# Side-chain changes in a nanobody against a Pseudomonas antitoxin

The site on this Pseudomonas antitoxin poses a mixed chemical problem. Its helices place nonpolar and aromatic side chains close to charged ones, so a binder must cover greasy surface while giving partners to the polar groups it buries. All structures and binding effects described here are computed, not measured in a laboratory.

Target sequence: MNSPLFSSVVAYAQQCERQLAEILHLRPNLDRKQVSAWVDEQSHARADSDPLQLLRLINAKVRSGKRLPWE

Starting nanobody sequence: EVQLVESGGGLVEAGGSLRLSCVASGLSLEFIDMAWFRQVPGQEREFVSHISHSGRNIYYADSVKGRFTISRDNAKNAMYLQMNELKPDDTAVYYCAAAGYTGGRVYRESVYPFWGQGTQVTVSS

The predicted pose of the binder on its target:
Amino acid sequence: MNSPLFSSVVAYAQQCERQLAEILHLRPNLDRKQVSAWVDEQSHARADSDPLQLLRLINAKVRSGKRLPWE
Amino acid sequence: EVQLVESGGGLVEAGGSLRLSCVASGLSLEFIDMAWFRQVPGQEREFVSHISHSGRNIYYADSVKGRFTISRDNAKNAMYLQMNELKPDDTAVYYCAAAGYTGGRVYRESVYPFWGQGTQVTVSS
């Protein structure tokens, strides 16, 4: 039986994967390593900026047709 | 099935080297921060090293700086610990640990909710 903490990390990883999959579906030529590096850099430059929230921000920009922050 | 599996432990003479691996299955590490901790029976788990999900941010405990190198390969869904100049004081069970977001508290075991089963490292004098 999985503990709540164990399930929490798996759910977190799955949510990140879902966000990235949606981003790449809408922008299939986007470099996933560049997305990962930008997310890592932002989470260190801004307190309280966790990777999942940053991926959701990228997804929102892609869905609205806006330029990505590194473009 | 979701798990973290450590390997590469064993018996080595002082001054020797070992390379530990931590491979994840059922869990993508691409946006997951990872760490190594170690534990001697009867003591709390001790922080060894941390690596952020892209590998850009790396931290070491003072006791291992210059001797240990953490790395990761997200294409292989794996993290590694190269341990050089091993000392008897490095003898412990080594655990890999994973967290979605550590928030700068990389040294605290409570920040990492997901753990492997450990691999024994024994350094003889």

Residues are numbered sequentially along each chain, not by an antibody scheme. Every change is made in the binder, and each design is built from and compared with the best design so far.

## 1. Binder position 100

Tryptophan in place of Gly100, in CDR3, makes the binder less sticky toward the target in the prediction. The glycine backbone hydrogen-bonds to target Tyr12. Tryptophan lies against target Ser8, Val9 and Tyr12 but loses that bond, suggesting that a side chain here disturbs the loop's close approach.

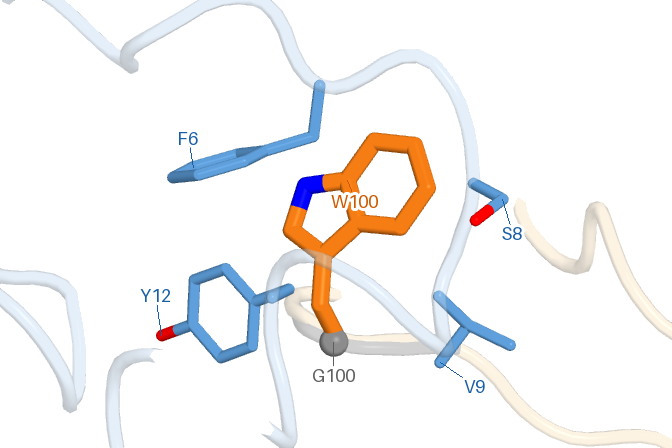
Tryptophan (orange) in place of Gly100 (gray), with target Phe6, Ser8, Val9 and Tyr12 (blue). These views use one predicted model apiece and draw its polar contacts as dashes; the text goes by what most predictions agree on, which may be fewer bonds.

## 2. Binder position 100

For tyrosine in place of Gly100, the computed effect on binding is unfavorable. The ring touches target Val9 and Tyr12, and the backbone hydrogen bond again disappears. A new hydrogen bond from binder Asp33 to target His44 does not appear to compensate.

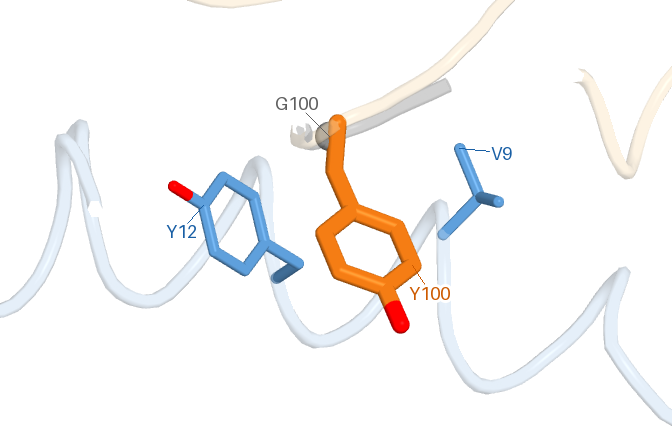
Tyrosine in place of Gly100, with target Val9 and Tyr12.

## 3. Binder position 27

Glycine in place of Leu27, in CDR1, weakens predicted binding. Leucine rests on target Val9, whereas glycine makes no lasting contact. Binder Phe31 also loses target Val39, and binder Phe114 loses target Val9, although binder His50 gains a hydrogen bond to target His44. Leucine probably helps seat the surrounding nonpolar contacts.

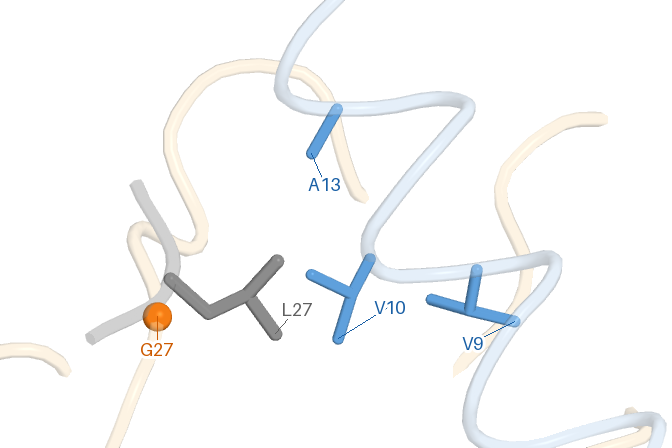
Glycine in place of Leu27, with target Val9, Val10 and Ala13.

## 4. Binder position 113

Alanine in place of Pro113, in CDR3, leaves the modelled binder about as sticky as before. Both residues touch target Leu5 and Val9, so a methyl group seems sufficient. The bond from binder Gly100 to target Tyr12 is lost without evident cost, so its loss alone may not explain the results at position 100. Proline stays.

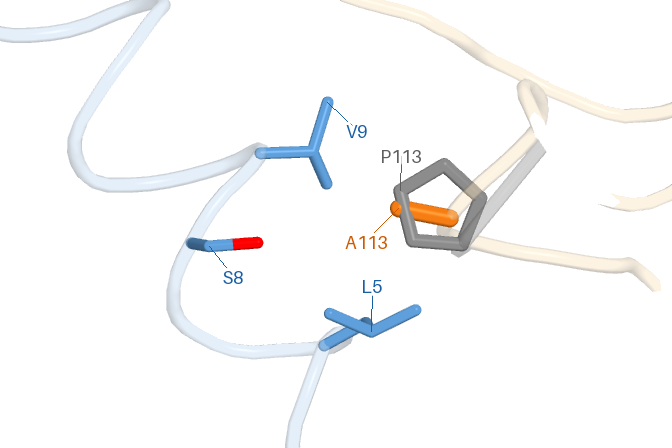
Alanine in place of Pro113, with target Leu5, Ser8 and Val9.

## 5. Binder positions 27 and 100

Glutamate in place of Leu27, together with leucine in place of Gly100, is computed to be strongly unfavorable. No reliable binding arrangement emerges. The pair puts a charge where leucine meets target Val9 and adds bulk where glycine bonds to target Tyr12. Either could be responsible.

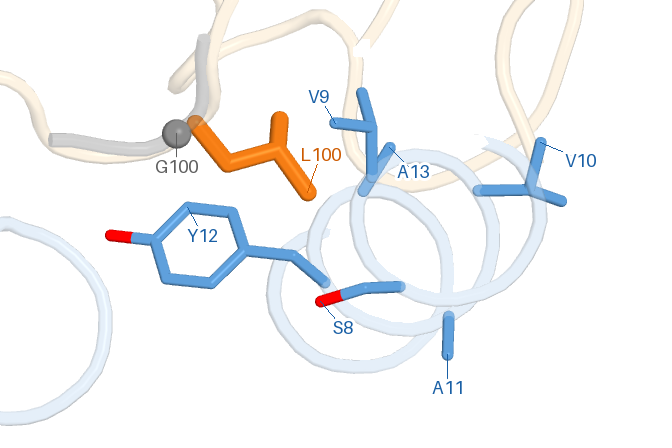
Leucine in place of Gly100, overlaid on the earlier design's pose, with target Val9, Tyr12 and Ala13.

## 6. Binder position 31

Valine in place of Phe31, in CDR1, greatly weakens predicted binding. The phenyl ring reaches target Cys16, Leu20, Ser36, Val39 and Leu55, a largely nonpolar pocket. With valine, the binder cannot be placed with confidence. Valine is also hydrophobic, so the ring's reach and shape probably matter.

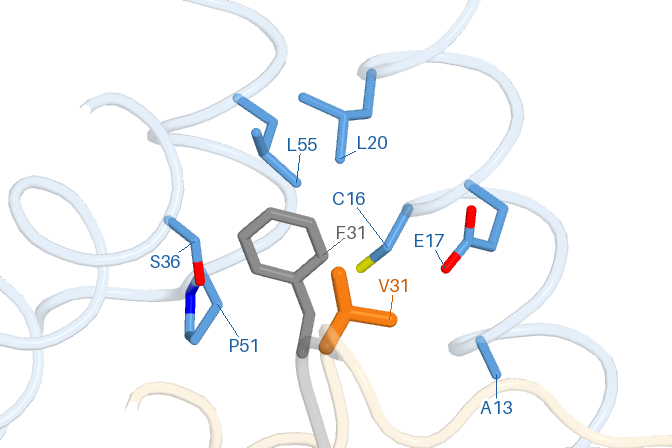
Valine in place of Phe31, with target Cys16, Leu20, Ser36 and Leu55.

## 7. Binder positions 28 and 31

Tyrosine in place of Ser28 and threonine in place of Phe31 make the binder far less sticky in the prediction. Ser28 ordinarily lies against target Glu17, but this design has no dependable pose from which to read contacts. Threonine is about valine's size and may likewise underfill the pocket, though tyrosine's share is unknown.

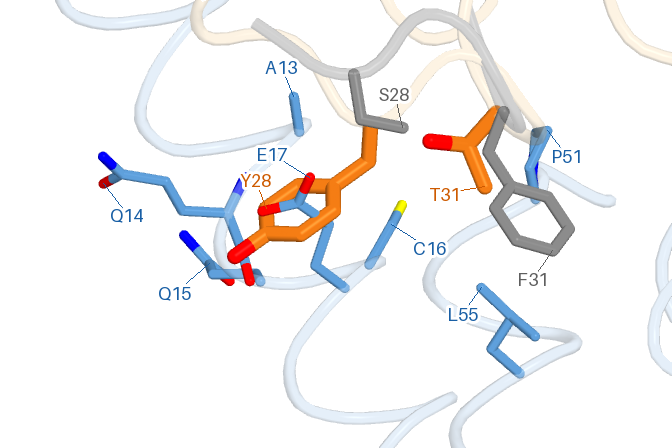
Threonine in place of Phe31 and tyrosine in place of Ser28, overlaid on the earlier design's pose, with target Cys16, Glu17 and Leu55.

## 8. Binder positions 31 and 32

With tyrosine in place of Phe31 and serine in place of Ile32, the predicted effect is unfavorable. The binder docks differently, with Tyr31 out of the pocket and against target Arg32 and Lys33. Binder Ser32 keeps neither of isoleucine's contacts with target Tyr12 and Ala13. The added ring hydroxyl, the lost isoleucine or both may drive the move.

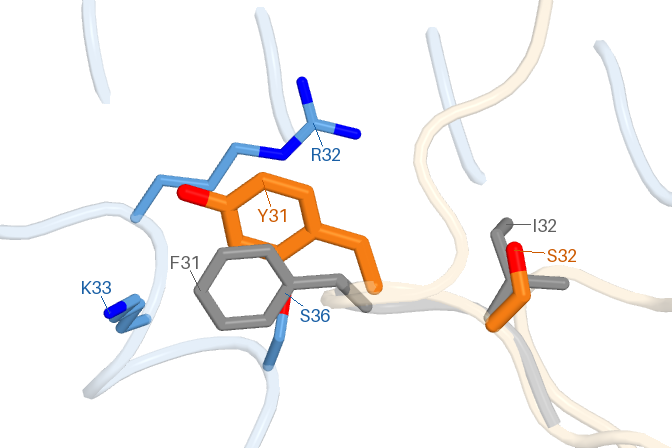
Tyrosine in place of Phe31 and serine in place of Ile32, with the old binder overlaid on the new pose, beside target Arg32, Lys33 and Ser36.

## 9. Binder positions 30 and 31

Lysine in place of Glu30, combined with threonine in place of Phe31, sharply weakens predicted binding, and the pose is uncertain. Glu30 forms a salt bridge with target Arg32, which lysine could instead repel. The pocket also loses its ring, so the charge reversal cannot be judged separately.

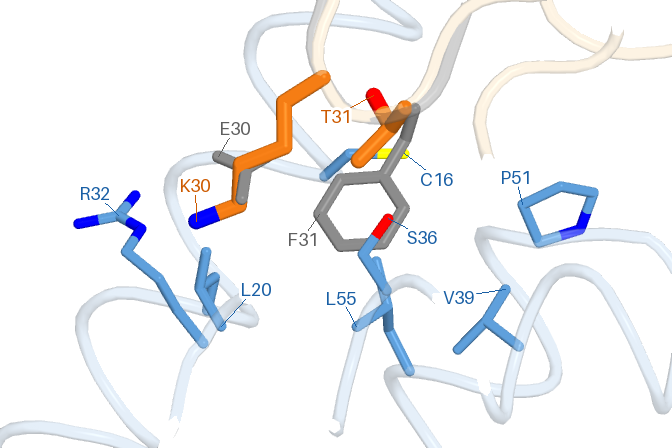
Threonine in place of Phe31 and lysine in place of Glu30, overlaid on the earlier design's pose, with target Cys16, Leu20, Arg32 and Leu55.

## 10. Binder positions 56 and 108

Serine in place of Arg56 and leucine in place of Arg108 leave predicted stickiness essentially unchanged. In CDR2, position 56 trades a salt bridge with target Glu41 for a hydrogen bond to target Asp40. Position 108 makes no steady contact either way. The salt bridge seems replaceable, but neither change is kept.

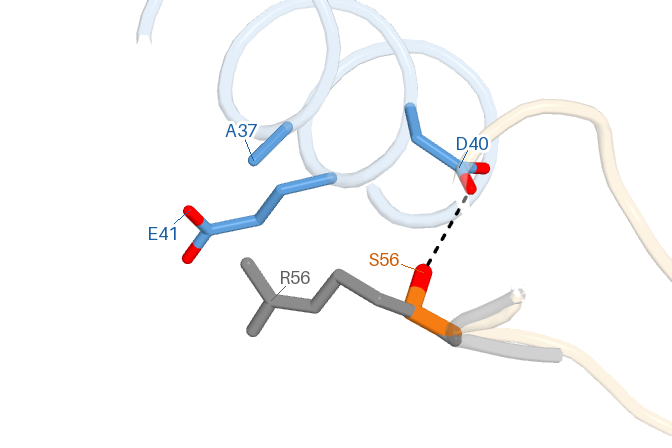
Serine in place of Arg56, with target Ala37, Asp40 and Glu41.

## 11. Binder positions 31 and 52

For aspartate in place of Phe31 with threonine in place of Ser52, the computed verdict is strongly unfavorable. No trustworthy pose results. Burying a carboxylate in the nonpolar pocket would be costly, and threonine might disturb serine's hydrogen bond to target Asp40, but the two effects are not separated.

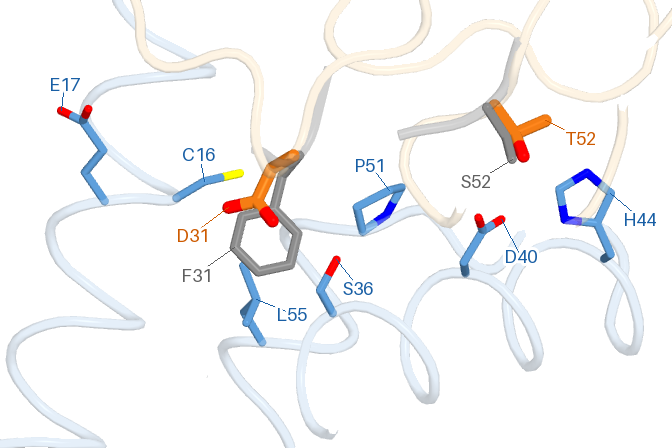
Aspartate in place of Phe31 and threonine in place of Ser52, overlaid on the earlier design's pose, with target Cys16, Asp40, His44 and Leu55.

## 12. Binder position 32

Proline in place of Ile32 weakens predicted binding. Proline keeps the contact with target Ala13 but loses target Tyr12. Binder Phe31 gains target Glu17 and loses Val39, while binder Asp33 comes close to the like-charged target Asp40. The constrained backbone may reshape CDR1 and introduce repulsion.

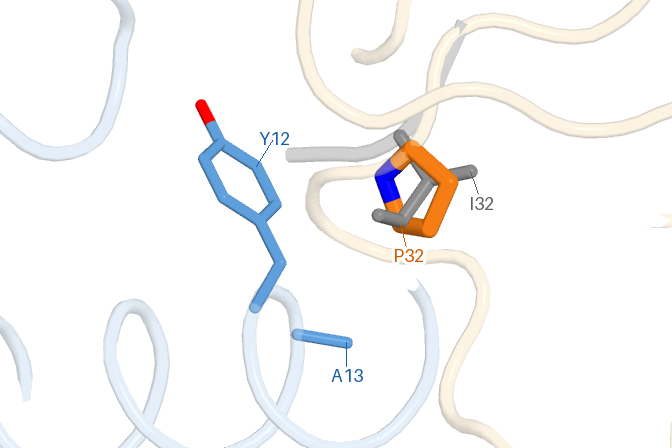
Proline in place of Ile32, with target Tyr12 and Ala13.

## 13. Binder positions 27 and 31

Tryptophan in place of Leu27 and asparagine in place of Phe31 render the modelled binder less sticky. Asparagine touches only target Cys16, leaving most of the pocket unused. Tryptophan covers target Val9 and Val10, and binder Tyr101 gains a hydrogen bond to the backbone of target Ser49. These gains may help explain why a pose survives without the phenyl ring.

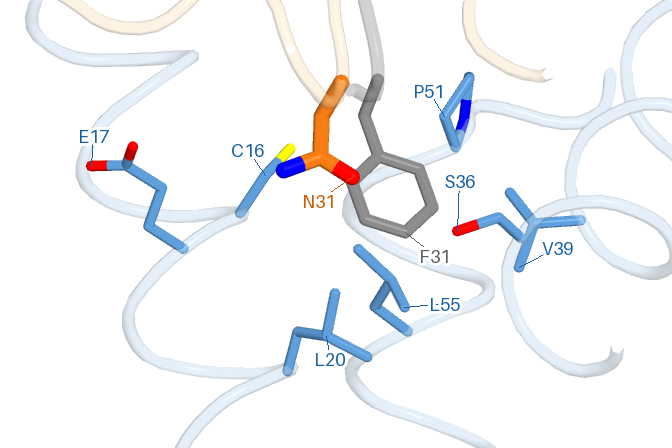
Asparagine in place of Phe31, with target Cys16, Leu20, Val39 and Leu55.

## 14. Binder position 54

Threonine in place of Ser54, in CDR2, is computed to be neutral for binding. It preserves both the backbone and side-chain hydrogen bonds to target Asp40 and adds contact with target Ser36. Binder Asp33 and His50 gain bonds to target His44, without clear benefit. Either small hydroxyl residue seems to serve, and serine stays.

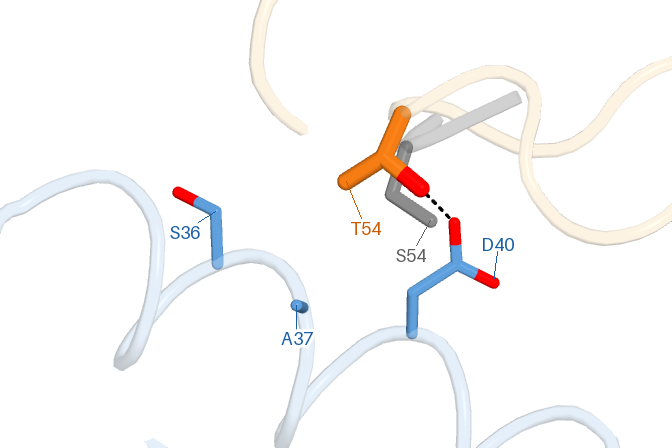
Threonine in place of Ser54, with target Ser36, Ala37 and Asp40.

## 15. Binder positions 30 and 56

Serine in place of Glu30, together with valine in place of Arg56, strengthens predicted binding. The salt bridges to target Arg32 and Glu41 both go. Instead, Ser30 hydrogen-bonds to target Glu17 and Val56 rests against target Asp40. Binder His53 gains a hydrogen bond to target Ser36 and binder Ser54 now touches it, while binder Phe31 loses target Val39.

Shorter side chains may fit more closely, and salt bridges often repay little of the cost of shedding water. Neither change can be credited alone. Both are carried forward in the new best design so far.

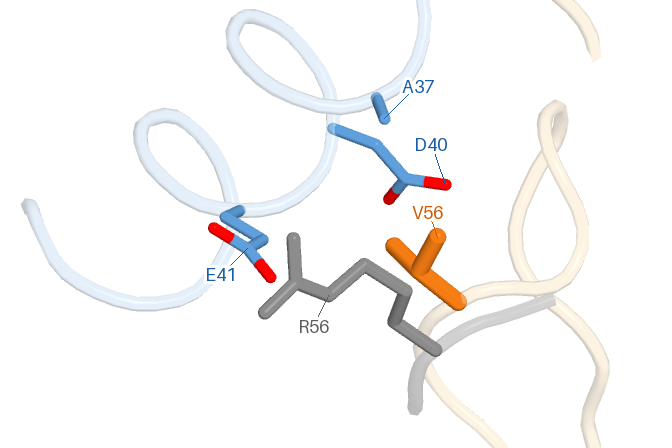
Valine in place of Arg56, with target Ala37, Asp40 and Glu41.

## 16. Binder position 101

Leucine in place of Tyr101, in CDR3, makes the binder less sticky in the prediction. Tyrosine spans target Ser49, Asp50 and Pro51, whereas leucine reaches only Asp50. A flat ring with a polar tip probably suits this loop better than a branched aliphatic group.

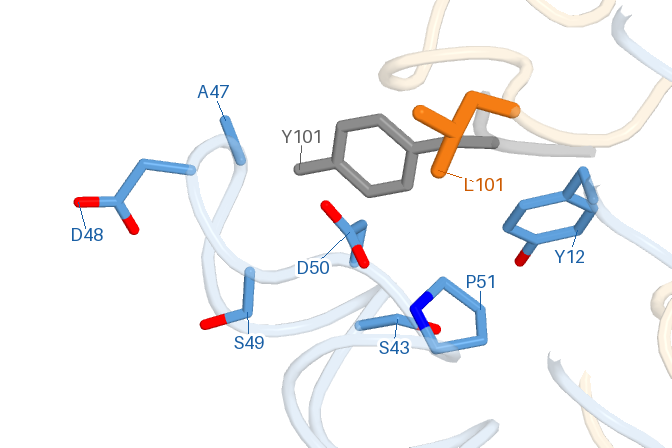
Leucine in place of Tyr101, with target Ser49, Asp50 and Pro51.

## 17. Binder position 53

For phenylalanine in place of His53, in CDR2, the computed effect is favorable. Phenylalanine keeps the contacts with target Val39, Asp40 and Pro51 but gives up histidine's hydrogen bonds to target Ser36. Binder Ile32 also loses target Ala13. No added contact explains the gain, but a less polar ring is plausibly easier to bury against valine and proline. This becomes the best design so far.

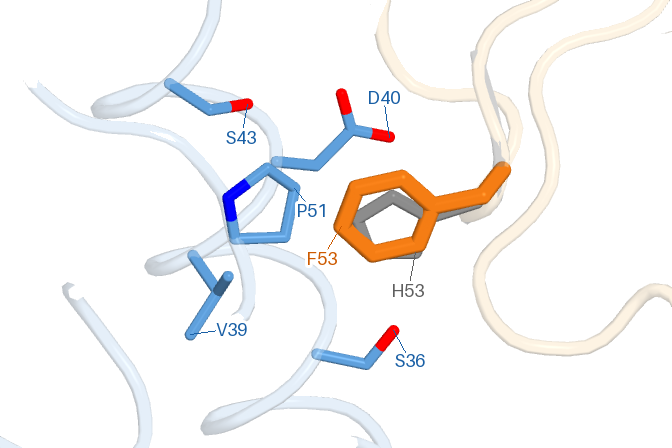
Phenylalanine in place of His53, with target Ser36, Val39, Asp40 and Pro51.

## 18. Binder position 100

Asparagine in place of Gly100 weakens predicted binding. It touches target Val9 and Tyr12 but lacks glycine's backbone hydrogen bond. Binder Phe31 loses its own backbone bond to target Tyr12, binder Ile32 leaves that residue, and binder Tyr101 leaves target Ser43. Even a modest polar side chain appears to disrupt the local fit.

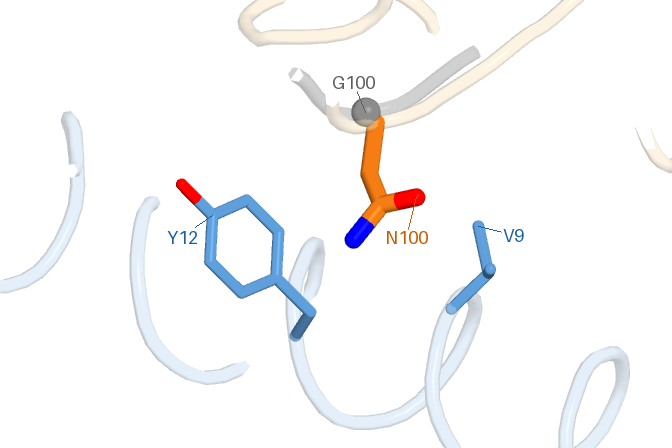
Asparagine in place of Gly100, with target Val9 and Tyr12.

## 19. Binder positions 56 and 107

Serine in place of Val56 and arginine in place of Tyr107 leave the modelled binder about equally sticky. Valine's contacts with target Ala37, Asp40 and Glu41 give way to hydrogen bonds with the two acids, and binder Phe31 loses its backbone bond to target Tyr12. Position 107 has no lasting contact before or after. Position 56 seems to accept either chemistry, and neither change is kept.

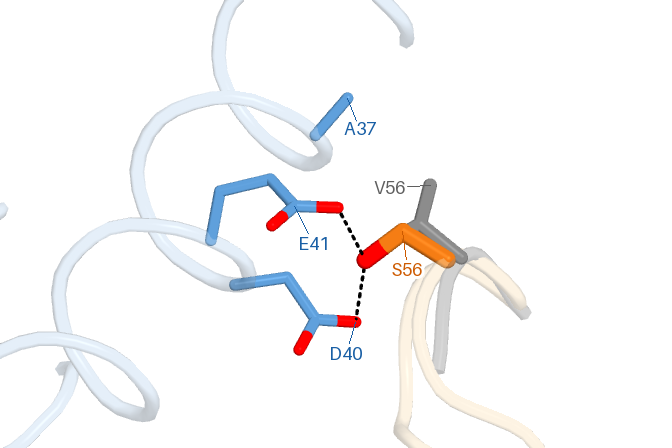
Serine in place of Val56, with target Ala37, Asp40 and Glu41.

## The resulting design

The best design overall is design 17, with serine in place of Glu30, phenylalanine in place of His53 and valine in place of Arg56. It is predicted to bind far better than the starting nanobody, and its interface is modelled with confidence.

Final sequence: EVQLVESGGGLVEAGGSLRLSCVASGLSLSFIDMAWFRQVPGQEREFVSHISFSGVNIYYADSVKGRFTISRDNAKNAMYLQMNELKPDDTAVYYCAAAGYTGGRVYRESVYPFWGQGTQVTVSS

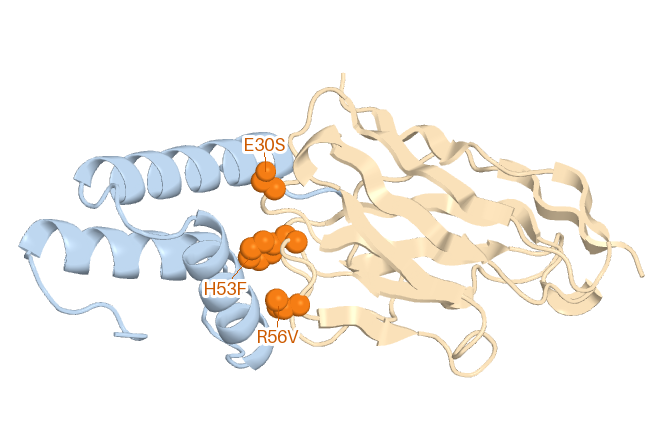
The whole final complex, with the target pale blue, the binder pale orange and the side chains that differ from the start shown as orange spheres.

## What this target wants from a binder

The predictions favor two phenyl rings on the target's nonpolar surface: binder Phe31 against target Cys16, Leu20 and Leu55, and binder Phe53 against target Val39 and Pro51. Binder Leu27 and Ile32 add nonpolar contacts along the helix bearing target Val10 and Tyr12. Position 100 does best as glycine, whose backbone bonds to target Tyr12. Position 101 does better as tyrosine, which in the final model covers target Pro51 and hydrogen-bonds to the backbone of target Ser43, Arg46 and Ala47.

Around the target's acids, the predictions favor compact, uncharged residues. Binder Ser52, Ser54 and Asn57 hydrogen-bond to target Asp40, with threonine tolerated at 54. Binder Ser30, which bonds to target Glu17, is favored in combination with Val56, and serine at 56 also appears acceptable. Neither starting salt bridge seems necessary.

The changes to avoid, on these predictions, are shrinking Phe31 or making it polar, adding a side chain at 100, removing the one at 27, placing proline at 32 and trading the ring at 101 for leucine.